# Shaping a Minibinder Against an SSI Family Proteinase Inhibitor

A tyrosine in a largely hydrophobic loop is the landmark of this site on the target, an SSI family serine proteinase inhibitor from Streptomycetaceae. The binder is a three-helix protein of 74 residues. All structures and binding outcomes here are computed, not measured.

Target sequence: MNRKTAAALIASVVLAGLGTSSAAATGGGGETSLRLTITHPGADAAAPAASSTRSVVLSCDPPSGPHPKAAEACKDLDASEGKLERPTGTVCILIYAPVIAQAEGLWHGRPVSFKHTYGNDCELRAGTRSVFAF

Starting binder sequence: SELERELRELAFENFFRHRGFAKSEEDFKIFMKWLRRKLRPIFPKISKEKFDKLMDEYEKELFEKWKEYRRENQ

Backbone model:
């Protein structure tokens, strides 16, 4: 019996890899999983809480998680090749009520770290389409 | 000019209305960057060079006013 013949069975087992649903993504792709955060910082003299924050996790391929527009958000990320910003031409009112958008995680296996302050909610929607639409 | 006066008035009005959101120097710079972006298309007849020079001048003045405001509200 030749040792080279026995090694063929070991090579078959290596294809299993570590990832689970990586069965769908074991090729060259990669996981898309982003924690998306929207923060409304407070102003001075704001009597109640100074700020508020909300977060959701967005997964793609397939779209999933608690994001209310996960399918659209995943399509928007693909259209922008993983960039959180893909501006529309929407004109927004000249009022400063800042909102901070953050994204941390992976897009197709590549690390993403995004933070941007928009002047108001209209600008957030115009700048990020469905990705921060929660 | 009349356009330059209008630009200054709008910039200063927006600062005084919204200065409470700028709690750090970084916040102030973010606000001023937002303000430049929003005001530029409103004043298309002011050249880019002149607009930038005016806004630089206003930013320096507003930064001093912002520092005063922060001292009074800390």
């Amino acid at each position: 019996m030749n040792r080279k013949t026995a090694a063929a069975l070991i090579a078959s087992v290596v294809l299993a890899g570590l990832g689970t649903s990586s069965a769908a993504a074991t090729g060259g792709g990669g996981e898309t999983s982003l924690r998306l955060t929207i923060t409304h910082p407070g102003a001075d003299a704001a009597a109640p809480a100074a700020s508020s924050t909300r977060s959701v996790v967005l997964s793609c391929d397939p779209p999933s998680g608690p994001h209310p527009k996960a399918a659209e958000a995943c399509k928007d990320l693909d259209a922008s090749e993983g960039k959180l910003e893909r501006p529309t031409g929407t004109v927004c009112i000249l009022i400063y009520a800042p909102v901070i958008a953050q994204a941390e995680g992976l897009w197709h296996g590549r690390p993403v770290s995004f933070k941007h302050t928009y002047g108001n909610d209209c600008e957030l929607r115009a700048g990020t389409r469905s990705v921060f639409a929660f | 000019s009349e356009l330059e006066r209008e630009l200054r008035e709008l910039a200063f009005e927006n600062f005084f209305r919204h200065r409470g959101f700028a709690k750090s120097e970084e916040d102030f710079k973010i606000f001023m960057k937002w303000l430049r972006r929003k005001l530029r298309p409103i004043f298309p007849k002011i050249s880019k060079e002149k607009f930038d020079k005016l806004m630089d001048e206003y930013e320096k003045e507003l930064f001093e006013k912002w520092k005063e405001y922060r001292r009074e509200n800390q």

The landmark is the target's Tyr96, preceded by Ile95 and Leu94. The site also includes the target's Pro41–Asp44 loop, Thr117 on a strand and Glu123 on a helix. Every substitution is made in the binder, and each step is compared with the working design, the best found up to that point.

## Step 1: Valine in place of His18, leucine in place of Lys38

The takeaway for valine at 18 with leucine at 38 is that predicted binding deteriorates sharply. In helix 1, His18 touches the target's Ile95 and Tyr96 and hydrogen-bonds to the Tyr96 backbone. In helix 2, Lys38 lies against target Leu94, hydrogen-bonds to the Cys92 backbone and forms a salt bridge with Glu123. Neither replacement can make such polar bonds. The variant cannot be placed reliably on the target, and the two effects cannot be separated.

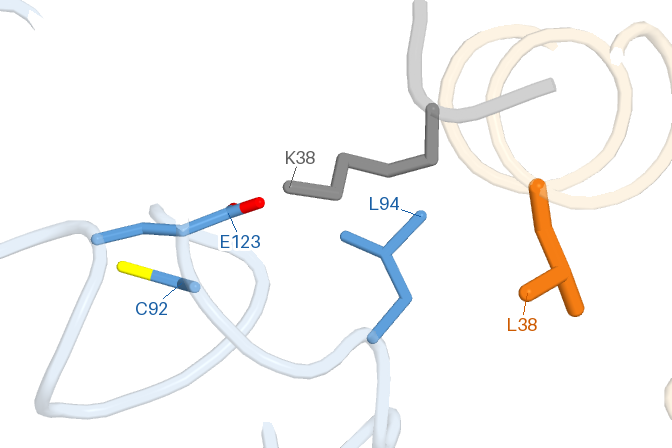
Leucine in place of Lys38 near target Cys92, Leu94 and Glu123, with the old side chain gray, the new one orange and target residues blue. Only one of the repeated predictions is pictured each time, with dashes for its possible hydrogen bonds; the text goes by what most predictions agree on, which may be fewer bonds.

## Step 2: Leucine in place of His18, phenylalanine in place of Leu39

If the binder takes on leucine at 18 and phenylalanine at 39, its engagement with the target is predicted to be impaired. Leu18 still touches target Tyr96 but loses the hydrogen bond and the Ile95 contact. Phe39, in helix 2, rests on target Leu94, which Leu39 only grazes. Binder Asn14 gains backbone hydrogen bonds to the target, while binder Gly20 and Phe21 lose contacts. The setback belongs to the pair, and both are dropped.

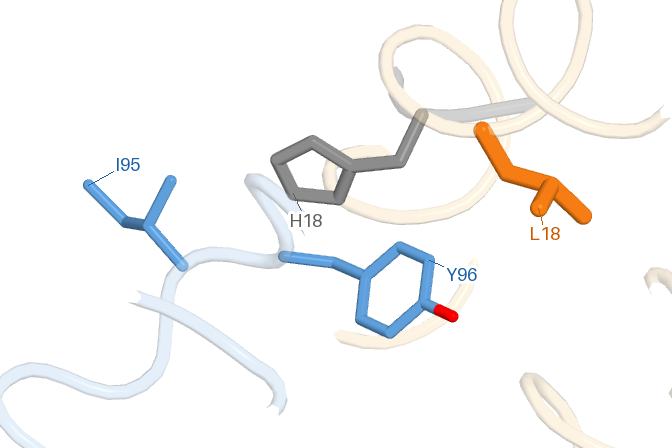
Leucine in place of His18, beside target Ile95 and Tyr96.

## Step 3: Isoleucine in place of Arg70

With isoleucine at 70, predicted binding worsens. Arg70 reaches from helix 3 to form a salt bridge with target Asp44. The short, uncharged isoleucine finds no lasting partner, and binder Lys23 loses contact with target Ala43. The charge pair probably helps secure this loop, and arginine stays.

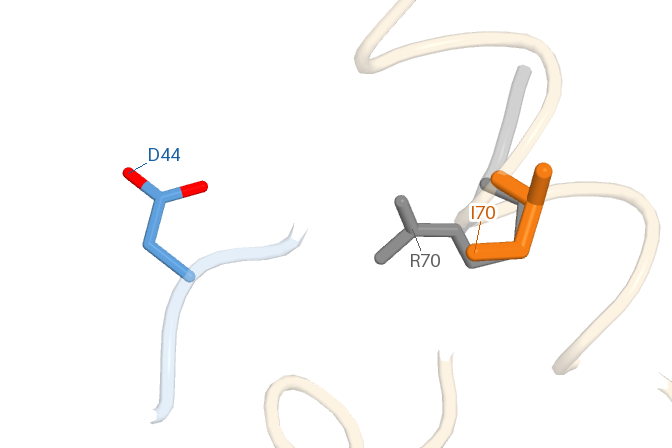
Isoleucine in place of Arg70, near target Asp44.

## Step 4: Glutamine in place of Pro41

What glutamine at binder position 41 produces is tighter predicted binding. Neither residue keeps up any contact with the target, so the interface does not explain the gain. Proline lacks the backbone NH used in helical hydrogen bonding, and replacing it may steady helix 2. Gln41 enters the working design.

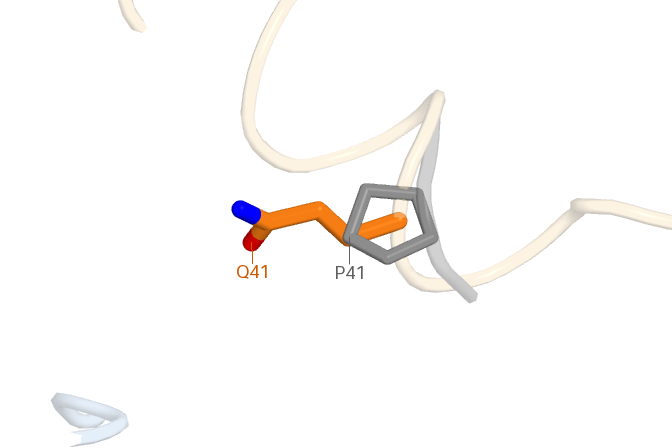
Glutamine in place of the binder's Pro41, with no target residue near enough to be drawn.

## Step 5: Tyrosine in place of Phe21, leucine in place of Ile30

As a variant of the working design, the binder with tyrosine at 21 and leucine at 30 is predicted to bind more strongly. Like Phe21, Tyr21 in helix 1 spans two target loops, touching Gly42 and Ala43 on one and Tyr96, Ala97 and Pro98 on the other. Leu30 in helix 2 keeps the contact with target Thr117. Binder Lys23 gains a hydrogen bond to the backbone of the target's Pro41, while binder Tyr69 loses its packing against target Asp44. Both substitutions are carried forward, though neither can be credited alone.

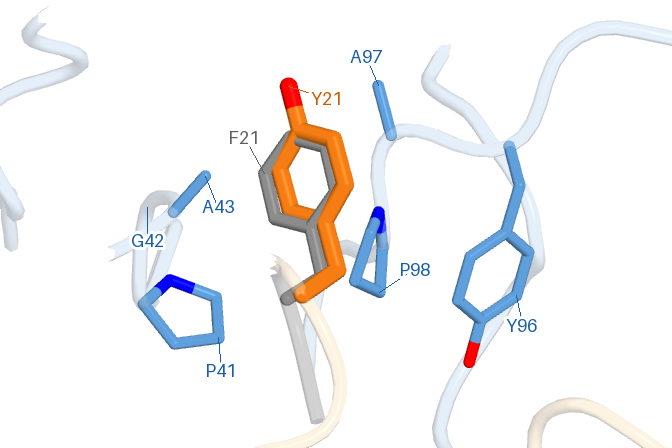
Tyrosine in place of Phe21, among target Pro41, Gly42, Ala43, Tyr96, Ala97 and Pro98.

## Step 6: Valine in place of Trp34

Predicted affinity with valine at 34 is severely compromised. From helix 2, Trp34 covers the target's Leu94, Ile95, Tyr96 and Gly119 and hydrogen-bonds to Glu123. Valine offers neither the broad surface nor the hydrogen-bond donor of an indole ring, which plausibly explains why no dependable binding arrangement emerges. Tryptophan is retained.

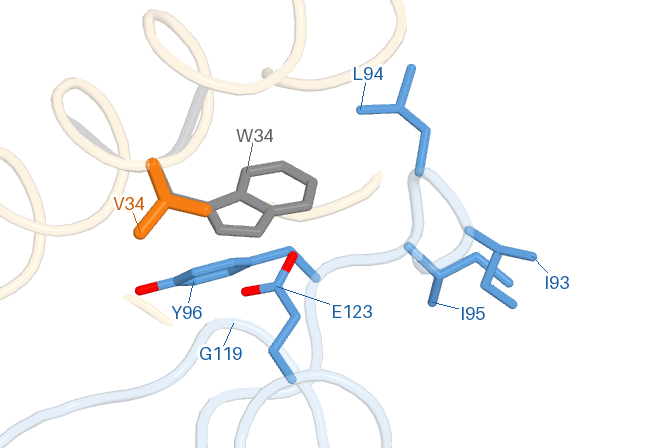
Valine in place of Trp34, laid onto the earlier design's pose near target Leu94, Ile95, Tyr96, Gly119 and Glu123.

## Step 7: Isoleucine in place of Tyr21, tyrosine in place of Leu30

For isoleucine at 21 with tyrosine at 30, the result is a steep fall in predicted binding. Ile21 retains target Tyr96 and Pro98 but misses Gly42, Ala43 and Ala97. Binder Gly20 and Lys23 also lose their hydrogen bonds to the target's Pro41–Asp44 loop. Tyr30 adds contact with target Tyr96 and a hydrogen bond to the Thr117 backbone. These gains apparently cannot offset the loosened loop, although neither substitution is isolated here. Both are discarded.

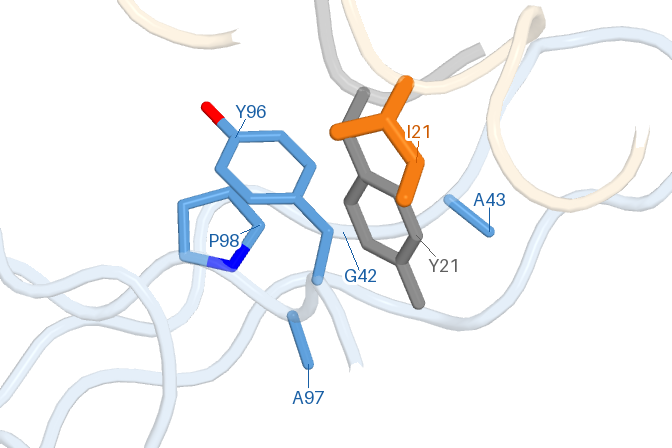
Isoleucine in place of Tyr21, near target Gly42, Ala43, Tyr96, Ala97 and Pro98.

## Step 8: Phenylalanine in place of Lys38

If the binder takes on phenylalanine at 38, its predicted engagement is greatly impaired. The ring still touches target Leu94, but the Cys92 hydrogen bond and Glu123 salt bridge disappear. Binder Leu10 and Asn14 also come away from target Leu94, and binder His18 from Ile95. Lysine stays, and together with step 1 this suggests that its charged tip matters as well as its hydrocarbon stem.

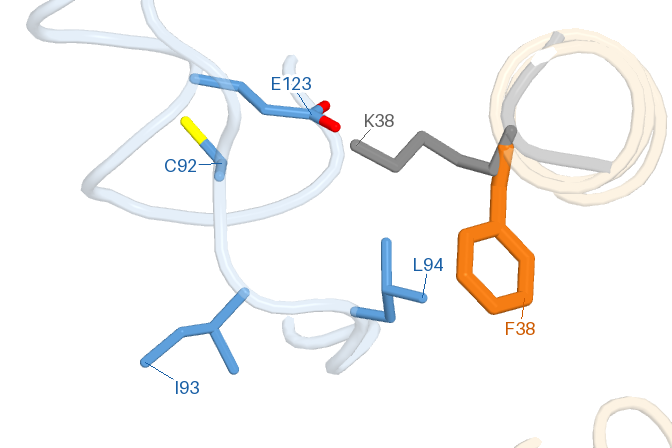
Phenylalanine in place of Lys38, near target Cys92, Ile93, Leu94 and Glu123.

## Step 9: Aspartate in place of Leu10

Aspartate at 10 makes predicted binding worse. Leu10, in helix 1, rests against target Leu94. Aspartate gives up that contact, and binder His18 loses touch with target Ile95. A short, charged side chain that favors water is probably a poor partner for this hydrophobic patch, so leucine remains.

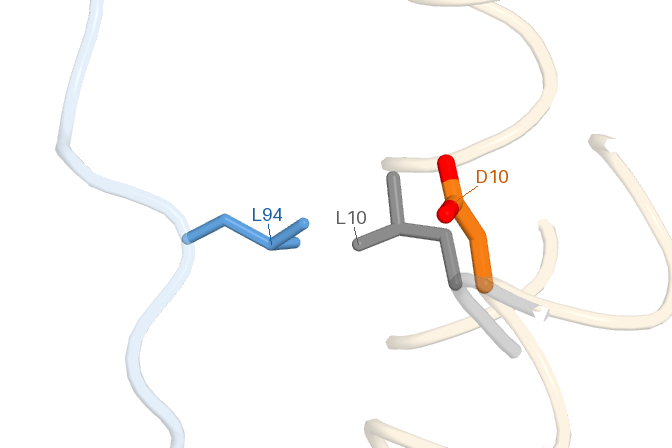
Aspartate in place of Leu10, near target Leu94.

## Step 10: Leucine in place of Phe31

What leucine at 31 produces is essentially unaltered predicted binding. Both side chains reach from helix 2 to target Tyr96, so this contact does not seem to require an aromatic ring. With no clear gain, the working design keeps Phe31.

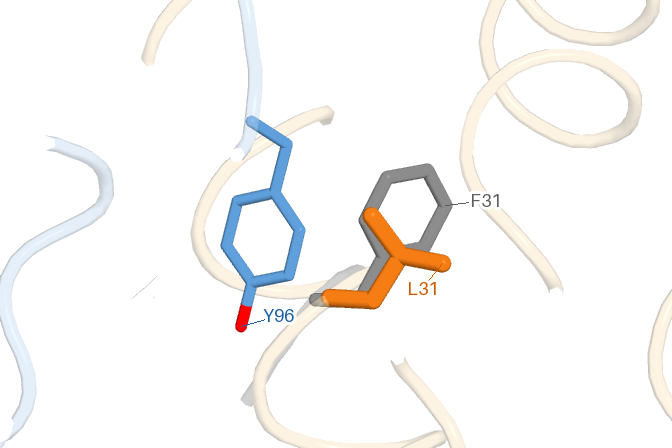
Leucine in place of Phe31, beside target Tyr96.

## Step 11: Valine in place of Phe31

The variant with valine at 31 is predicted to be a far weaker binder. Valine still touches target Tyr96, so the contacts alone do not explain the loss. It is shorter than leucine or phenylalanine and branches next to the backbone, so it may fill the space poorly or unsettle the helix. It is not adopted.

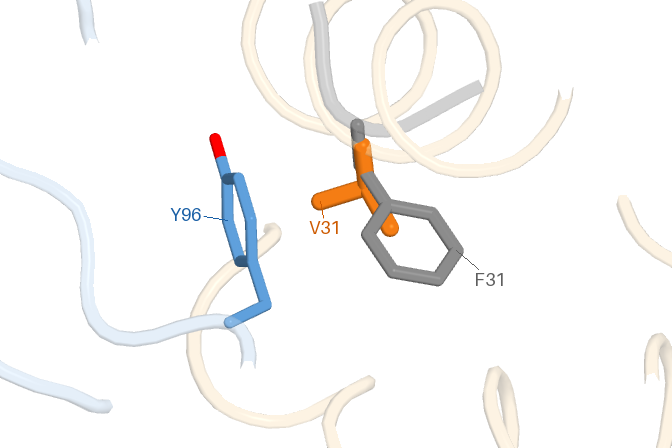
Valine in place of Phe31, beside target Tyr96.

## Step 12: Valine in place of Tyr21

Predicted affinity with valine at 21 is compromised. Like isoleucine, valine touches only Tyr96 and Pro98 of the target. Binder Gly20 loses its backbone hydrogen bond to target Asp44, and binder Lys23 its bond to target Pro41. A ring seems necessary to span both loops, and Tyr21 stays.

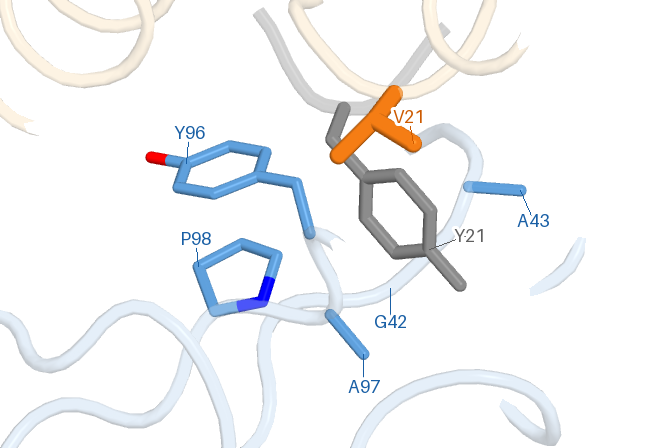
Valine in place of Tyr21, near target Gly42, Ala43, Tyr96, Ala97 and Pro98.

## Step 13: Aspartate in place of Tyr21, phenylalanine in place of Trp34

The takeaway for aspartate at 21 with phenylalanine at 34 is a drastic decline in predicted binding. No trustworthy placement on the target is found. Aspartate puts a charge where a ring bridged nonpolar surfaces, while phenylalanine is smaller than tryptophan and cannot hydrogen-bond to target Glu123. Either could contribute, so the effect of Phe34 alone remains unknown. Neither is kept.

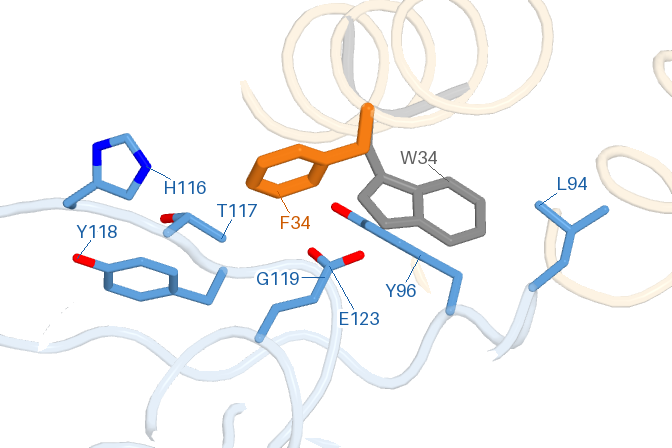
Phenylalanine in place of Trp34, laid onto the earlier design's pose near target Leu94, Tyr96, Gly119 and Glu123.

## Step 14: Methionine in place of Leu30, leucine in place of Phe31

If the binder takes on methionine at 30 and leucine at 31, its engagement is expected to weaken. The respective contacts with target Thr117 and Tyr96 persist and offer no explanation. Since Leu31 alone makes little difference, suspicion falls on the flexible methionine or on the combination. The working design is unchanged.

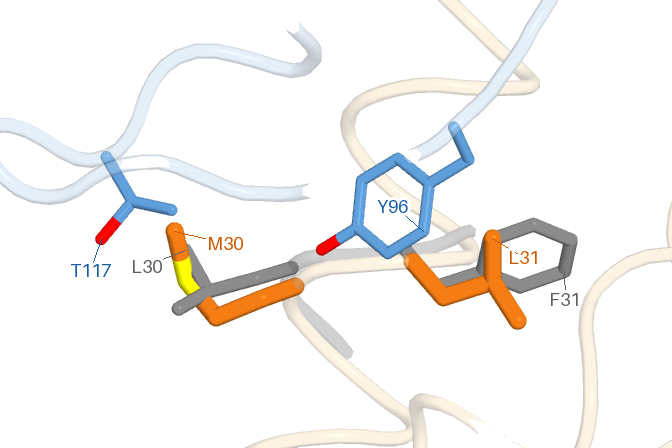
Methionine in place of Leu30 and leucine in place of Phe31, near target Tyr96 and Thr117.

## Step 15: Lysine in place of Tyr21

With lysine at 21, predicted binding worsens greatly. Lysine touches target Tyr96 and hydrogen-bonds to its backbone, but abandons Gly42, Ala43, Ala97 and Pro98. Binder Gly20 and Lys23 again lose bonds to the target's Pro41–Asp44 loop. A long, slender chain apparently cannot stand in for a broad ring, and tyrosine is retained.

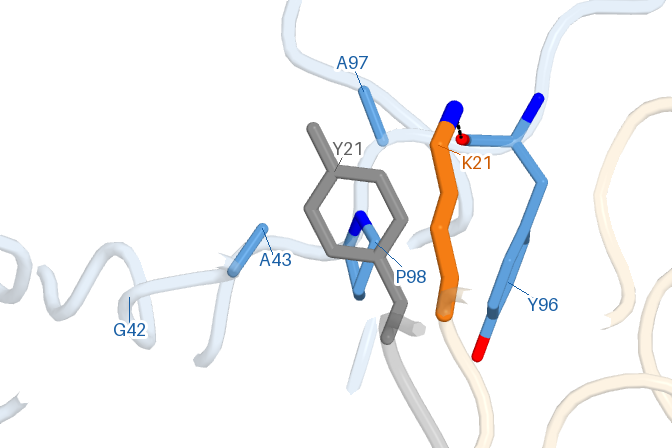
Lysine in place of Tyr21, near target Gly42, Ala43, Tyr96, Ala97 and Pro98.

## Step 16: Arginine in place of Lys23

What arginine at 23 produces is much the same predicted binding. From a binder loop, Lys23 hydrogen-bonds to the backbone of target Pro41 and Gly42 and touches Ala43 and Asp44. Arginine bonds to the Ala43 backbone instead and still touches Asp44. Either long, basic side chain seems to serve, and Lys23 stays.

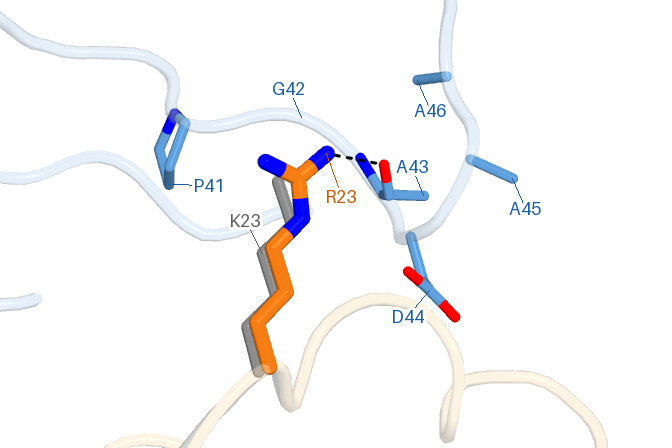
Arginine in place of Lys23, along target Pro41 to Ala46.

## Step 17: Asparagine in place of His18

The variant with asparagine at 18 is predicted to be a weaker binder. Asparagine touches target Tyr96 but loses both the bond to its backbone and the contact with Ile95. Leucine shows the same losses in step 2, and either loss could matter. Asparagine is not adopted.

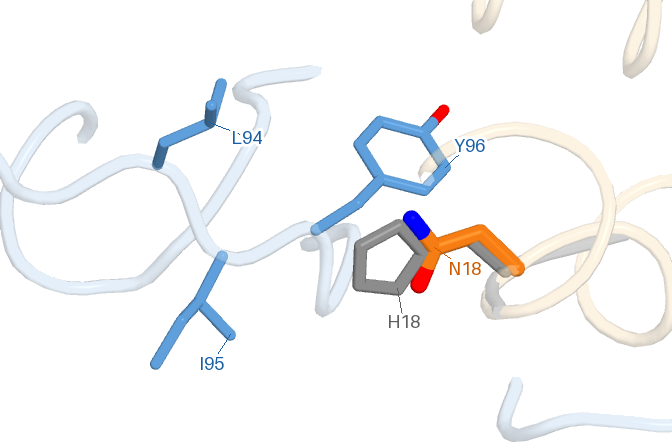
Asparagine in place of His18, near target Leu94, Ile95 and Tyr96.

## Step 18: Tyrosine in place of His18

Predicted affinity with tyrosine at 18 is improved. Tyrosine also lacks the backbone hydrogen bond, but it keeps contact with both Ile95 and Tyr96 of the target. Read alongside asparagine, this suggests that a ring covering both residues counts for more than the bond. Tyr18 joins the working design.

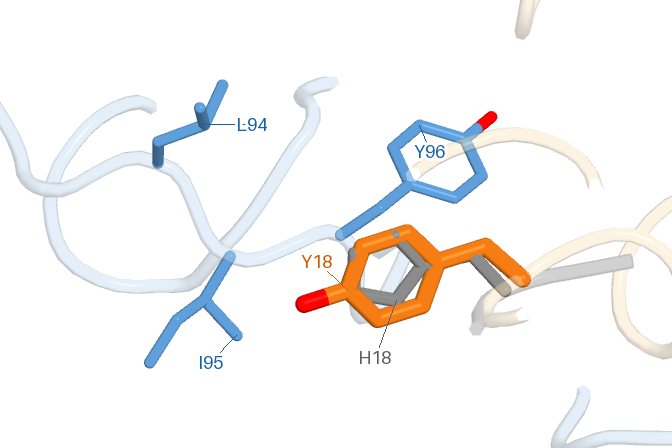
Tyrosine in place of His18, near target Leu94, Ile95 and Tyr96.

## Step 19: Phenylalanine in place of Leu30

The takeaway for phenylalanine at 30 is that predicted binding holds about steady. The ring keeps contact with target Thr117 and extends to Tyr96 and Tyr118. There appears to be room for it, but the added contacts bring no clear benefit, and Leu30 remains.

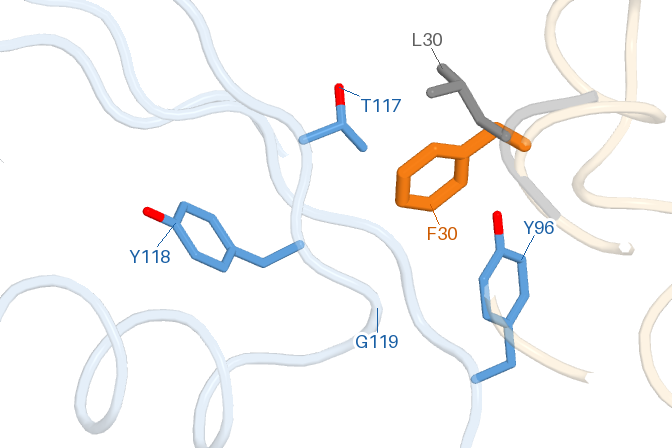
Phenylalanine in place of Leu30, near target Tyr96, Thr117, Tyr118 and Gly119.

## The resulting design

The best design carries tyrosine in place of His18, tyrosine in place of Phe21, leucine in place of Ile30 and glutamine in place of Pro41. It is predicted to bind far better than the starting design, with a confidently modelled interface.

Final binder sequence: SELERELRELAFENFFRYRGYAKSEEDFKLFMKWLRRKLRQIFPKISKEKFDKLMDEYEKELFEKWKEYRRENQ

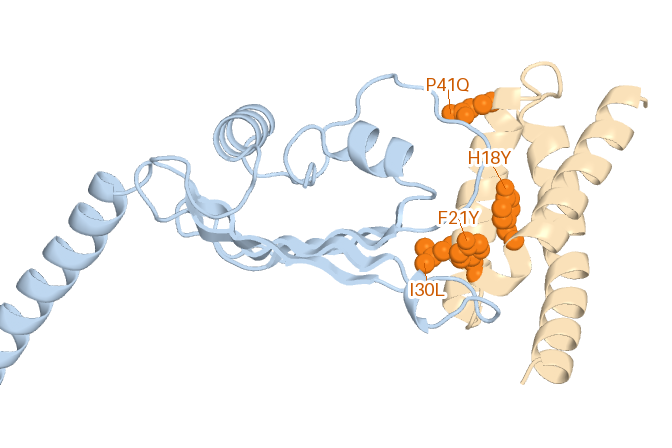
The whole final complex, with the target pale blue, the binder pale orange and the side chains that differ from the start as orange spheres.

## What this target wants from a binder

The predictions favor broad rings around the target's Leu94–Pro98 stretch: tryptophan at binder position 34, tyrosine at 18 and an aromatic residue at 21 that also reaches the neighboring loop. Hydrophobic side chains complete this core, with leucine at 10, leucine or phenylalanine at 30, and phenylalanine or leucine at 31.

Around the core, they favor basic binder residues: Lys38 for target Glu123 and the Cys92 backbone, Arg70 for target Asp44, and lysine or arginine at 23 for the adjoining loop backbone. Away from the interface, glutamine is preferred to proline at binder position 41.

The substitutions to avoid, by these predictions, are valine at 21, 31 or 34, asparagine at 18, charged residues at 10 or 21, and hydrophobic replacements for the salt-bridging residues at 38 and 70.